Stepwise replacements in a nanobody directed at an NTF2 family protein

The target is a nuclear transport factor 2 (NTF2) family protein from an Acidobacteriota bacterium, or possibly one domain of it. The site considered here is mostly helical, with a short loop and part of a strand alongside. The binder is a 116-residue nanobody (VHH), numbered sequentially along its chain. All structures and binding outcomes below are computed predictions, not measurements.

Target sequence: MNEQKNTETARRAYDLFKAGDIESLMGLYTDDASWESPKTENVAHSGKRKGKQQMLEFMSLVGEHSENIHFEPRETIAQGNKVVVLGDYRWRIPATGKEYESDFVHVCTFNDDGKITSFKEYLDTAAARDAYTASAQAA

Starting binder: EVQLVESGGGQVETGGSLRLSCQASGSSSSGNIMAWFRQRPGKEREFVATITRKEGLTTYGSSVKGRFTISRDNAKSTVYLQMNSLKPEDTAVYYCYAFRNLRFSWGQGTQVTVSS

A model of the two together, with the target as the first chain:
Amino acid sequence: MNEQKNTETARRAYDLFKAGDIESLMGLYTDDASWESPKTENVAHSGKRKGKQQMLEFMSLVGEHSENIHFEPRETIAQGNKVVVLGDYRWRIPATGKEYESDFVHVCTFNDDGKITSFKEYLDTAAARDAYTASAQAA
Amino acid sequence: EVQLVESGGGQVETGGSLRLSCQASGSSSSGNIMAWFRQRPGKEREFVATITRKEGLTTYGSSVKGRFTISRDNAKSTVYLQMNSLKPEDTAVYYCYAFRNLRFSWGQGTQVTVSS
Repeated sequence: MNEQKNTETARRAYDLFKAGDIESLMGLYTDDASWESPKTENVAHSGKRKGKQQMLEFMSLVGEHSENIHFEPRETIAQGNKVVVLGDYRWRIPATGKEYESDFVHVCTFNDDGKITSFKEYLDTAAARDAYTASAQAA
Repeated sequence: EVQLVESGGGQVETGGSLRLSCQASGSSSSGNIMAWFRQRPGKEREFVATITRKEGLTTYGSSVKGRFTISRDNAKSTVYLQMNSLKPEDTAVYYCYAFRNLRFSWGQGTQVTVSS
């Protein structure tokens, strides 16, 4: 029962993210939820964040530094209080003129109220680093 | 597509105040967040402030917290940045950003110059 509801919440989070409804998206999380992507050289939004203000900063940096070409959550696996989403995406980095694509894995952990308490992303960090690395002048 | 027009920049002495405005036009602003970034001379663009549409949730960059206030008027599709206690270090081009479709759109920027 909780696994199916948590899966529906995870799916809704992607719909809200794609629509740019970030306020509703943050409403799916607890106030002190963690949000993490692997720390990656030249990727300003990478690393760990906690709480809605830092999540909003993450969204602002993603929007400033990257443009989505596609974003496809393909498969979900739910067990206990976790939903794991497997998918792929492609991004253009305007500052470098480069693109990258990667498979991704998102691990969402839920509390008993059906709110997300943690989000952790796994991706091809070499591809991201290379796309964010300027060709003409190093940062 | 969202179009953004910044205004309110200019010259001011240290300790002074300015109010920047950003008027959004285009098809949709529902659910959007709006942000201010700035680019100081010789520096990369940096985050200044963000506000959400419905609940008005805000966050600020550490260098402006307590001095700058972001607000919005949804009826006018306008976001404001009230800048108080200005310092020479606040001299920059200020850009208004609107988040949509997993990216920000931005305007042309408005220059703020704070003299000693």

Each step makes replacements in the parent, the best design up to that point. Replacements always name binder residues.

Step 1 is F99S, in CDR3. The starting design has no reliable placement on the target, so no contacts can be assigned to F99. The predicted change in binding is an increase, and the variant becomes the parent. S99 makes no consistent contact, so the contacts do not explain the gain. Removing a bulky ring may let the surrounding residues settle against the target.

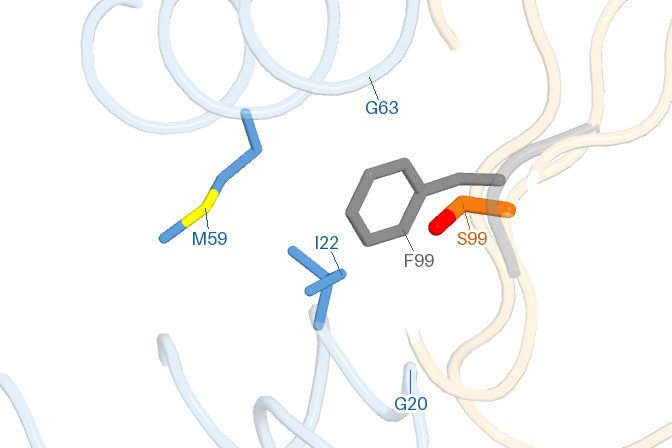
F99S with target G20, I22, M59 and G63, showing the old side chain in gray, the new one in orange and target residues in blue. Each close-up shows one of several predicted models, with close polar atoms joined by dashes; the text follows the consensus of the predictions, so the two can differ.

Step 2 is N32R+T50P+T58F+Y97G. In CDR1, N32 grazes target G20. In CDR2, T50 rests on target L56 and hydrogen-bonds to S60, while the T58 backbone bonds to target Q53. In CDR3, Y97 lies against target G63. The set is predicted to weaken the interaction greatly and is dropped. No dependable binding arrangement remains. Proline at 50 removes a hydroxyl and could distort the backbone, but no single replacement can be blamed.

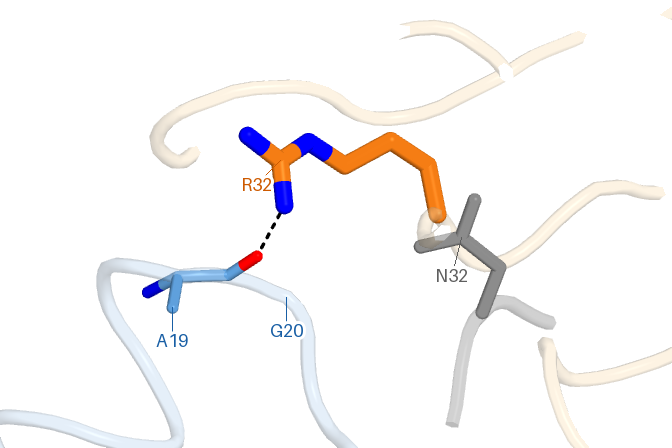
N32R with target A19 and G20.

Step 3 is T50M+T58N, again replacing the CDR2 threonines that meet target L56, S60 and Q53. Against the target, this form is predicted to perform far worse than the parent, which is retained. Its placement is uncertain. Methionine, like proline, cannot offer the hydroxyl that bonds to target S60, although position 58 changes in both steps and could equally be responsible.

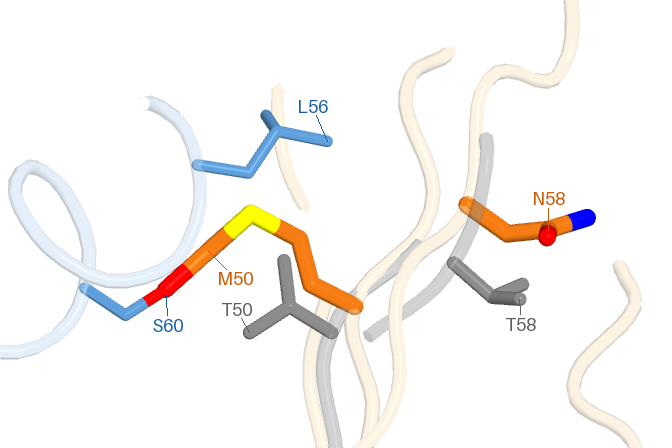
T50M+T58N with target L56 and S60.

Step 4 is L102D, in CDR3, where the leucine sits against target F17, K18 and N68. The resulting nanobody is modelled as a much looser binder than the parent and is set aside. It finds no settled position on the target. The likely cost is pressing a carboxylate against an aromatic ring, which the nearby lysine apparently does not offset.

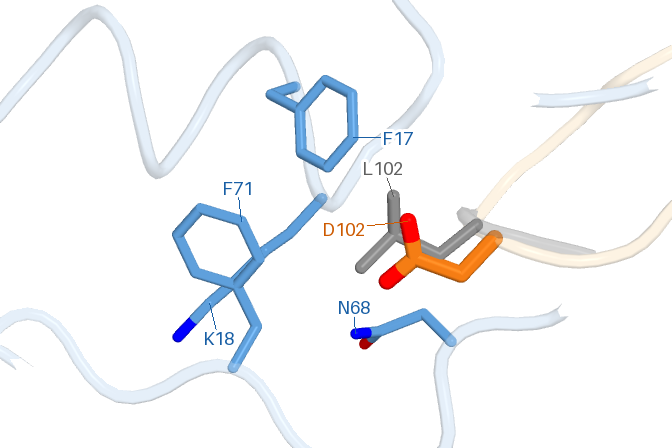
L102D with target F17, K18, N68 and F71.

Step 5 is T59V, in CDR2, where the threonine contacts target Q53, L56 and E57. The variant's computed binding is weaker than that of the parent, which stays. The complex is no longer well defined. Valine has nearly the shape of threonine, so the hydroxyl may matter beside the polar glutamine and glutamate, even though it shows no hydrogen bond to the target.

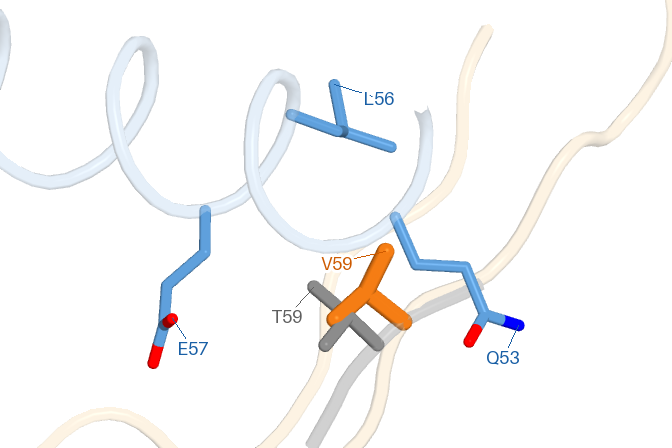
T59V with target Q53, L56 and E57.

Step 6 is Y97M, replacing the CDR3 tyrosine that lies against target G63. Predicted binding rises, and the replacement is carried forward. M97 touches the same glycine, so the contacts alone give no reason for the gain. A glycine leaves the helix surface exposed, and a flexible nonpolar chain may fit it more easily than a rigid ring.

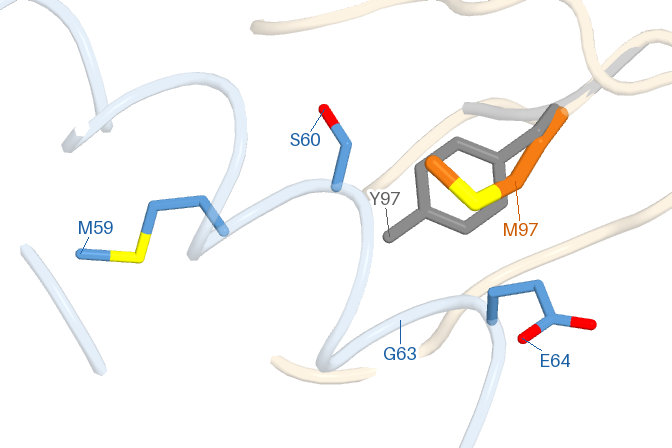
Y97M with target M59, S60, G63 and E64.

Step 7 is R53Y, in CDR2, where the arginine backbone hydrogen-bonds to target E23. The replacement is predicted to weaken the interaction sharply and is not kept. The binder cannot be placed with confidence. Tyrosine could in principle make the same backbone bond, so its ring may instead crowd or reshape the loop around the glutamate.

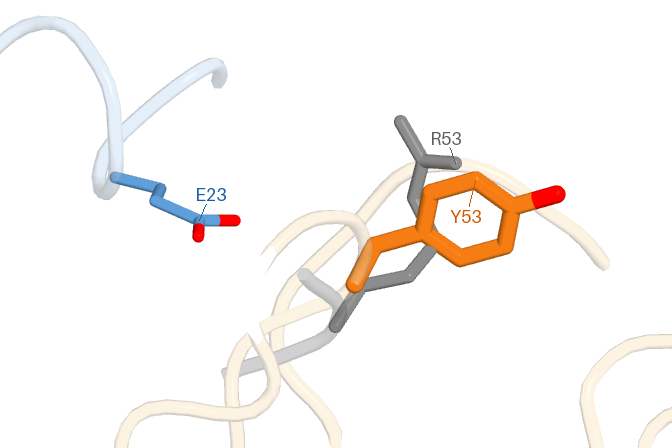
R53Y with target E23.

Step 8 is N32F+N101L+L102M+F104K. In the current parent, N32 of CDR1 contacts target G20, D21 and I22 and bonds to the backbone of I22 and E23. In CDR3, N101 rests on target A19 with a backbone-to-backbone bond, L102 meets target F17, K18 and N68, and F104 covers target G63. This form is expected to perform far worse than the parent and is dropped. No reliable complex emerges. Losing the amide at 32 or placing a charge at 104 could each be costly, but the effects are not separated.

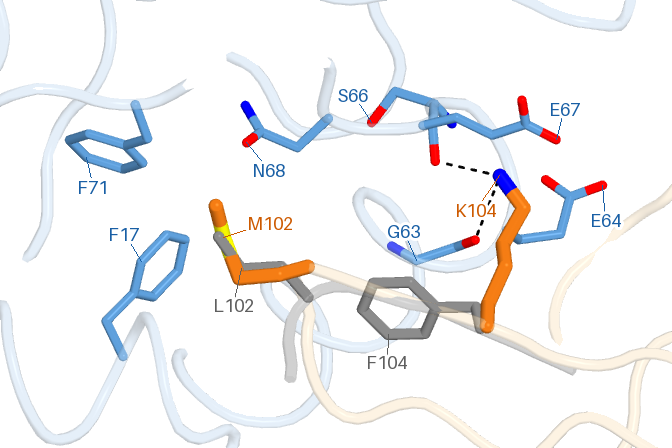
L102M+F104K with target F17, G63, E64, S66, E67, N68 and F71.

Step 9 is I33V+G56K+T58Y+F104H. I33 of CDR1 rests on target I22. In CDR2, G56 brushes target E23 and the T58 backbone bonds to target Q53, while F104 of CDR3 covers target G63. The result is a predicted looser binder than the parent, which is retained. Its position on the target is unresolved. Shortening residue 33 and making residue 104 more polar may both erode nonpolar contact, though either CDR2 replacement could also contribute.

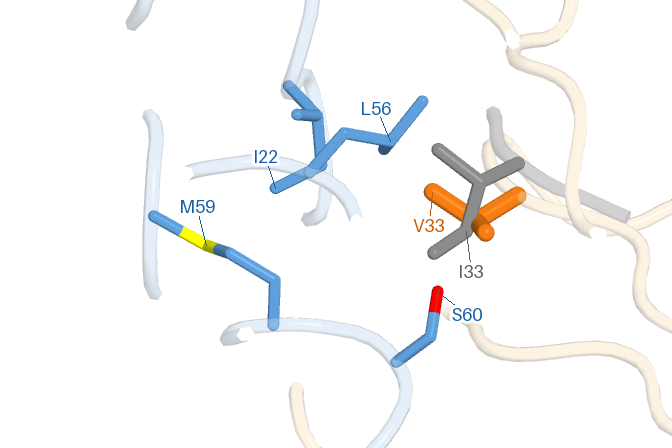
I33V with target I22, L56, M59 and S60.

Step 10 is R53S+K54R, in CDR2. Both old residues bond to target E23 through their backbones, and K54 also lies against it. The variant's modelled binding is about on par with that of the parent, so the parent stays. S53 hydrogen-bonds to target E23. R54 keeps the lysine's contacts, forms salt bridges with target D21 and E23, and bonds to S24. Binder N32 also gains a bond to target E23. These additions may yield little because exposed charges give up water in order to pair. Position 53 evidently can do without a positive charge.

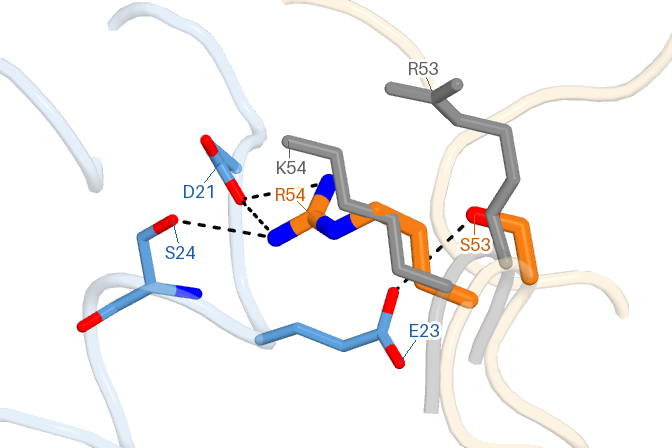
R53S+K54R with target D21, E23 and S24.

Step 11 is R53S+K54R+G56L+L102M. The three old CDR2 residues all adjoin target E23, G56 only lightly, and L102 of CDR3 meets target F17, K18 and N68. The computed change in binding is an increase, and all four replacements enter the parent. R54 again bridges target D21 and E23, while binder S53 and L56 only graze E23. M102 lies against target F17 and K18, keeping that contact nonpolar. Binder N32 trades its bonds to the backbone of target I22 and E23 for one to G20, and framework F37 loses contact with target S60. Since R53S+K54R alone is about neutral, the gain probably involves G56L, L102M or both.

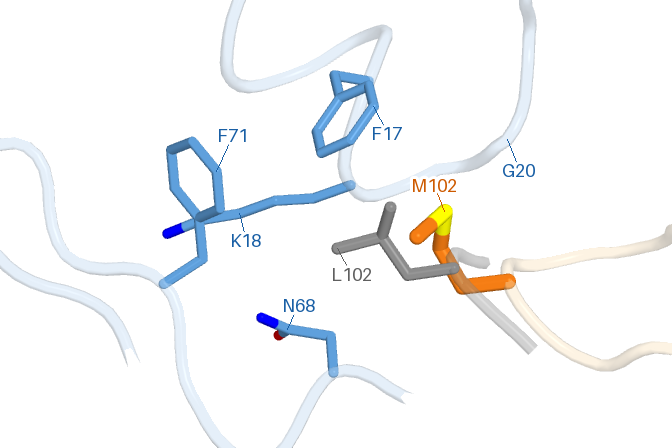
L102M with target F17, K18, G20, N68 and F71.

Step 12 is S28T+N101L. S28 of CDR1 has no lasting target contact, and N101 of CDR3 now only skims target A19 and G20. The pair is predicted to strengthen the interaction and is carried forward. T28 also lacks a steady contact, whereas L101 rests on target A19, a natural nonpolar partner. CDR1 rearranges: S29 bonds to the backbone of target A19 and lies against G20, and G31 pairs its backbone with that of target I22. Binder N32 loses its hold on target G20, and binder E55 no longer rests on target E23. The gain could come from the leucine, the shifted loop or both.

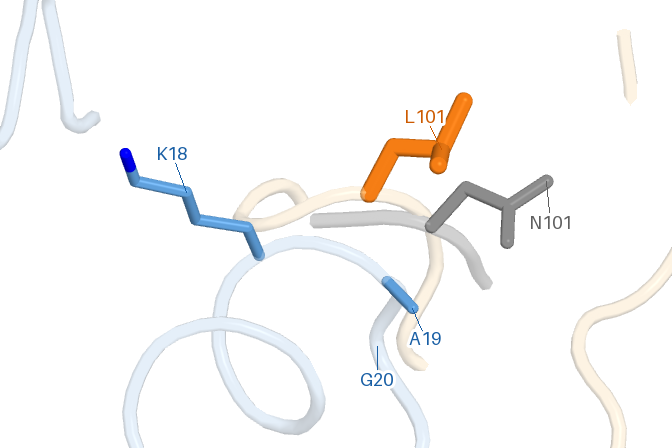
N101L with target K18, A19 and G20.

Step 13 is F104H alone, replacing the CDR3 phenylalanine over target G63. This form is predicted to perform worse than the parent and is not adopted. H104 bonds to the backbone of target G63 and contacts G63 and E67. Binder R54 gains a salt bridge to target E23, and binder M97 and L101 reach target E64 and F17, respectively. However, binder S29 loses target A19 and G20, and binder G31 loses a backbone bond to target E23. The polar ring may shift the nanobody enough to loosen CDR1, outweighing the new contacts.

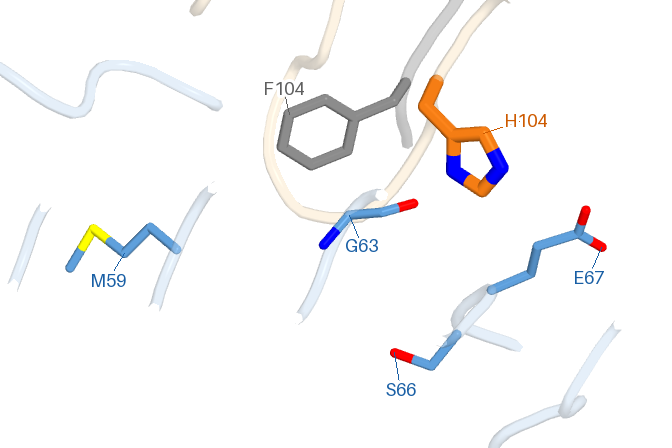
F104H with target M59, G63, S66 and E67.

Step 14 is I33L+E55Y+L57N+R100T. I33 of CDR1 contacts target I22, L56 and M59. In CDR2, E55 bonds through its backbone to target E23, close to a like charge, and L57 lies along target K52, Q53 and L56. R100 of CDR3 grazes target G20. The resulting design is computed to be a far looser binder than the parent, which stands. Y55 keeps the backbone bond and removes the repulsion, T100 skims target F17 and G20, and binder L101 gains target F17, I22 and M59. But L33 loses target L56, N57 scarcely reaches it, and binder S29 and G31 lose contacts with target A19, G20 and I22. Poorer burial of the target leucine and a loosened CDR1 are plausible causes.

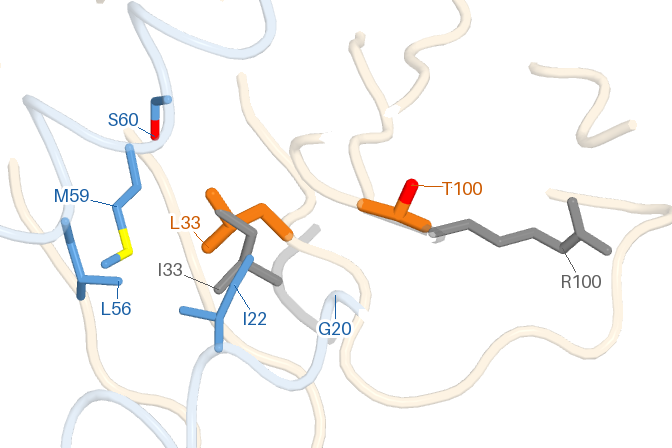
I33L+R100T with target G20, I22, L56, M59 and S60.

Step 15 is N32D+T59I. N32 of CDR1 lightly touches target G20, and T59 of CDR2 contacts target Q53, L56 and E57. The variant's predicted binding is much weaker than that of the parent, which is kept. No trustworthy placement is found. Isoleucine removes the same hydroxyl as valine does in step 5, and the aspartate adds negative charge near acidic target D21 and E23. Either could contribute.

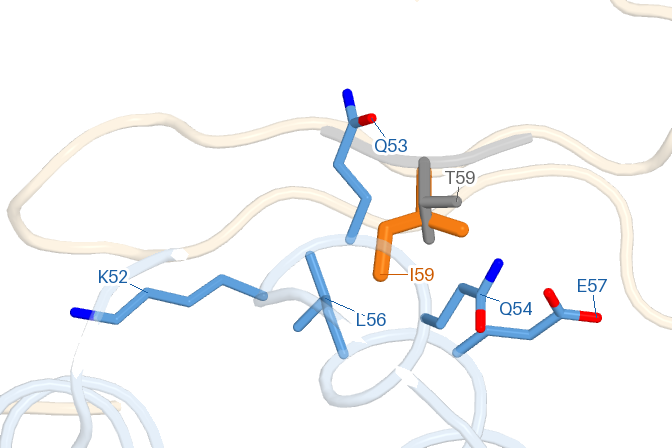
T59I, with the variant laid onto the earlier design's pose, beside target K52, Q53, Q54, L56 and E57.

The best design overall is that of step 12, carrying S28T+R53S+K54R+G56L+Y97M+F99S+N101L+L102M. It has a confidently modelled interface and is predicted to bind far better than the start.

Final binder: EVQLVESGGGQVETGGSLRLSCQASGSTSSGNIMAWFRQRPGKEREFVATITSRELLTTYGSSVKGRFTISRDNAKSTVYLQMNSLKPEDTAVYYCMASRLMRFSWGQGTQVTVSS

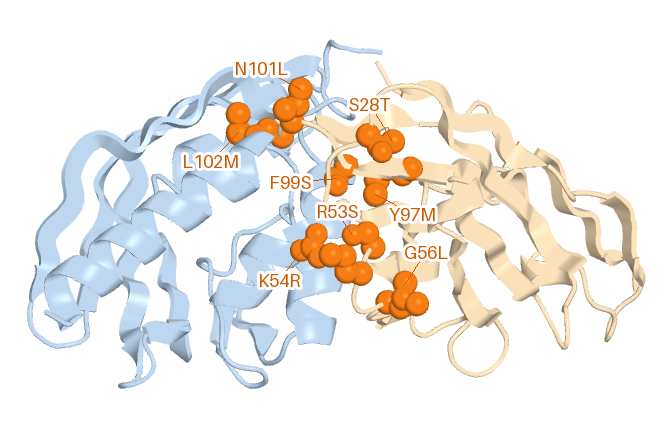
The whole final complex, with the target in pale blue, the binder in pale orange and side chains that differ from the start as orange spheres.

The predictions favor nonpolar cover for target I22, L56 and M59, supplied by binder I33 and, at target L56, by binder L57. They favor keeping small hydroxyl-bearing residues in CDR2, with T50 bonding to target S60 and T59 beside target Q53 and E57. Target E23 is held by the CDR2 backbone and by binder T52 and S53, while binder R54 complements target D21, although added salt bridges alone bring no clear predicted gain. Binder S29 and G31 grip the target backbone from A19 to E23, and framework F37, R45, F47 and W106 cover the helix from target E57 to E64.

In CDR3, the predictions favor methionine at 97, a small serine at 99, which in the final complex bonds to the backbone of target G20, and phenylalanine at 104 over target G63. Leucine at 101 and methionine at 102 suit target A19 and K18, though each enters with other replacements. Individually disfavored are tyrosine at 53, valine at 59, aspartate at 102 and histidine at 104. Every variant altering binder N32, I33, T50 or T58 also fares worse in prediction, but always alongside other replacements, so the case for preserving them is less certain.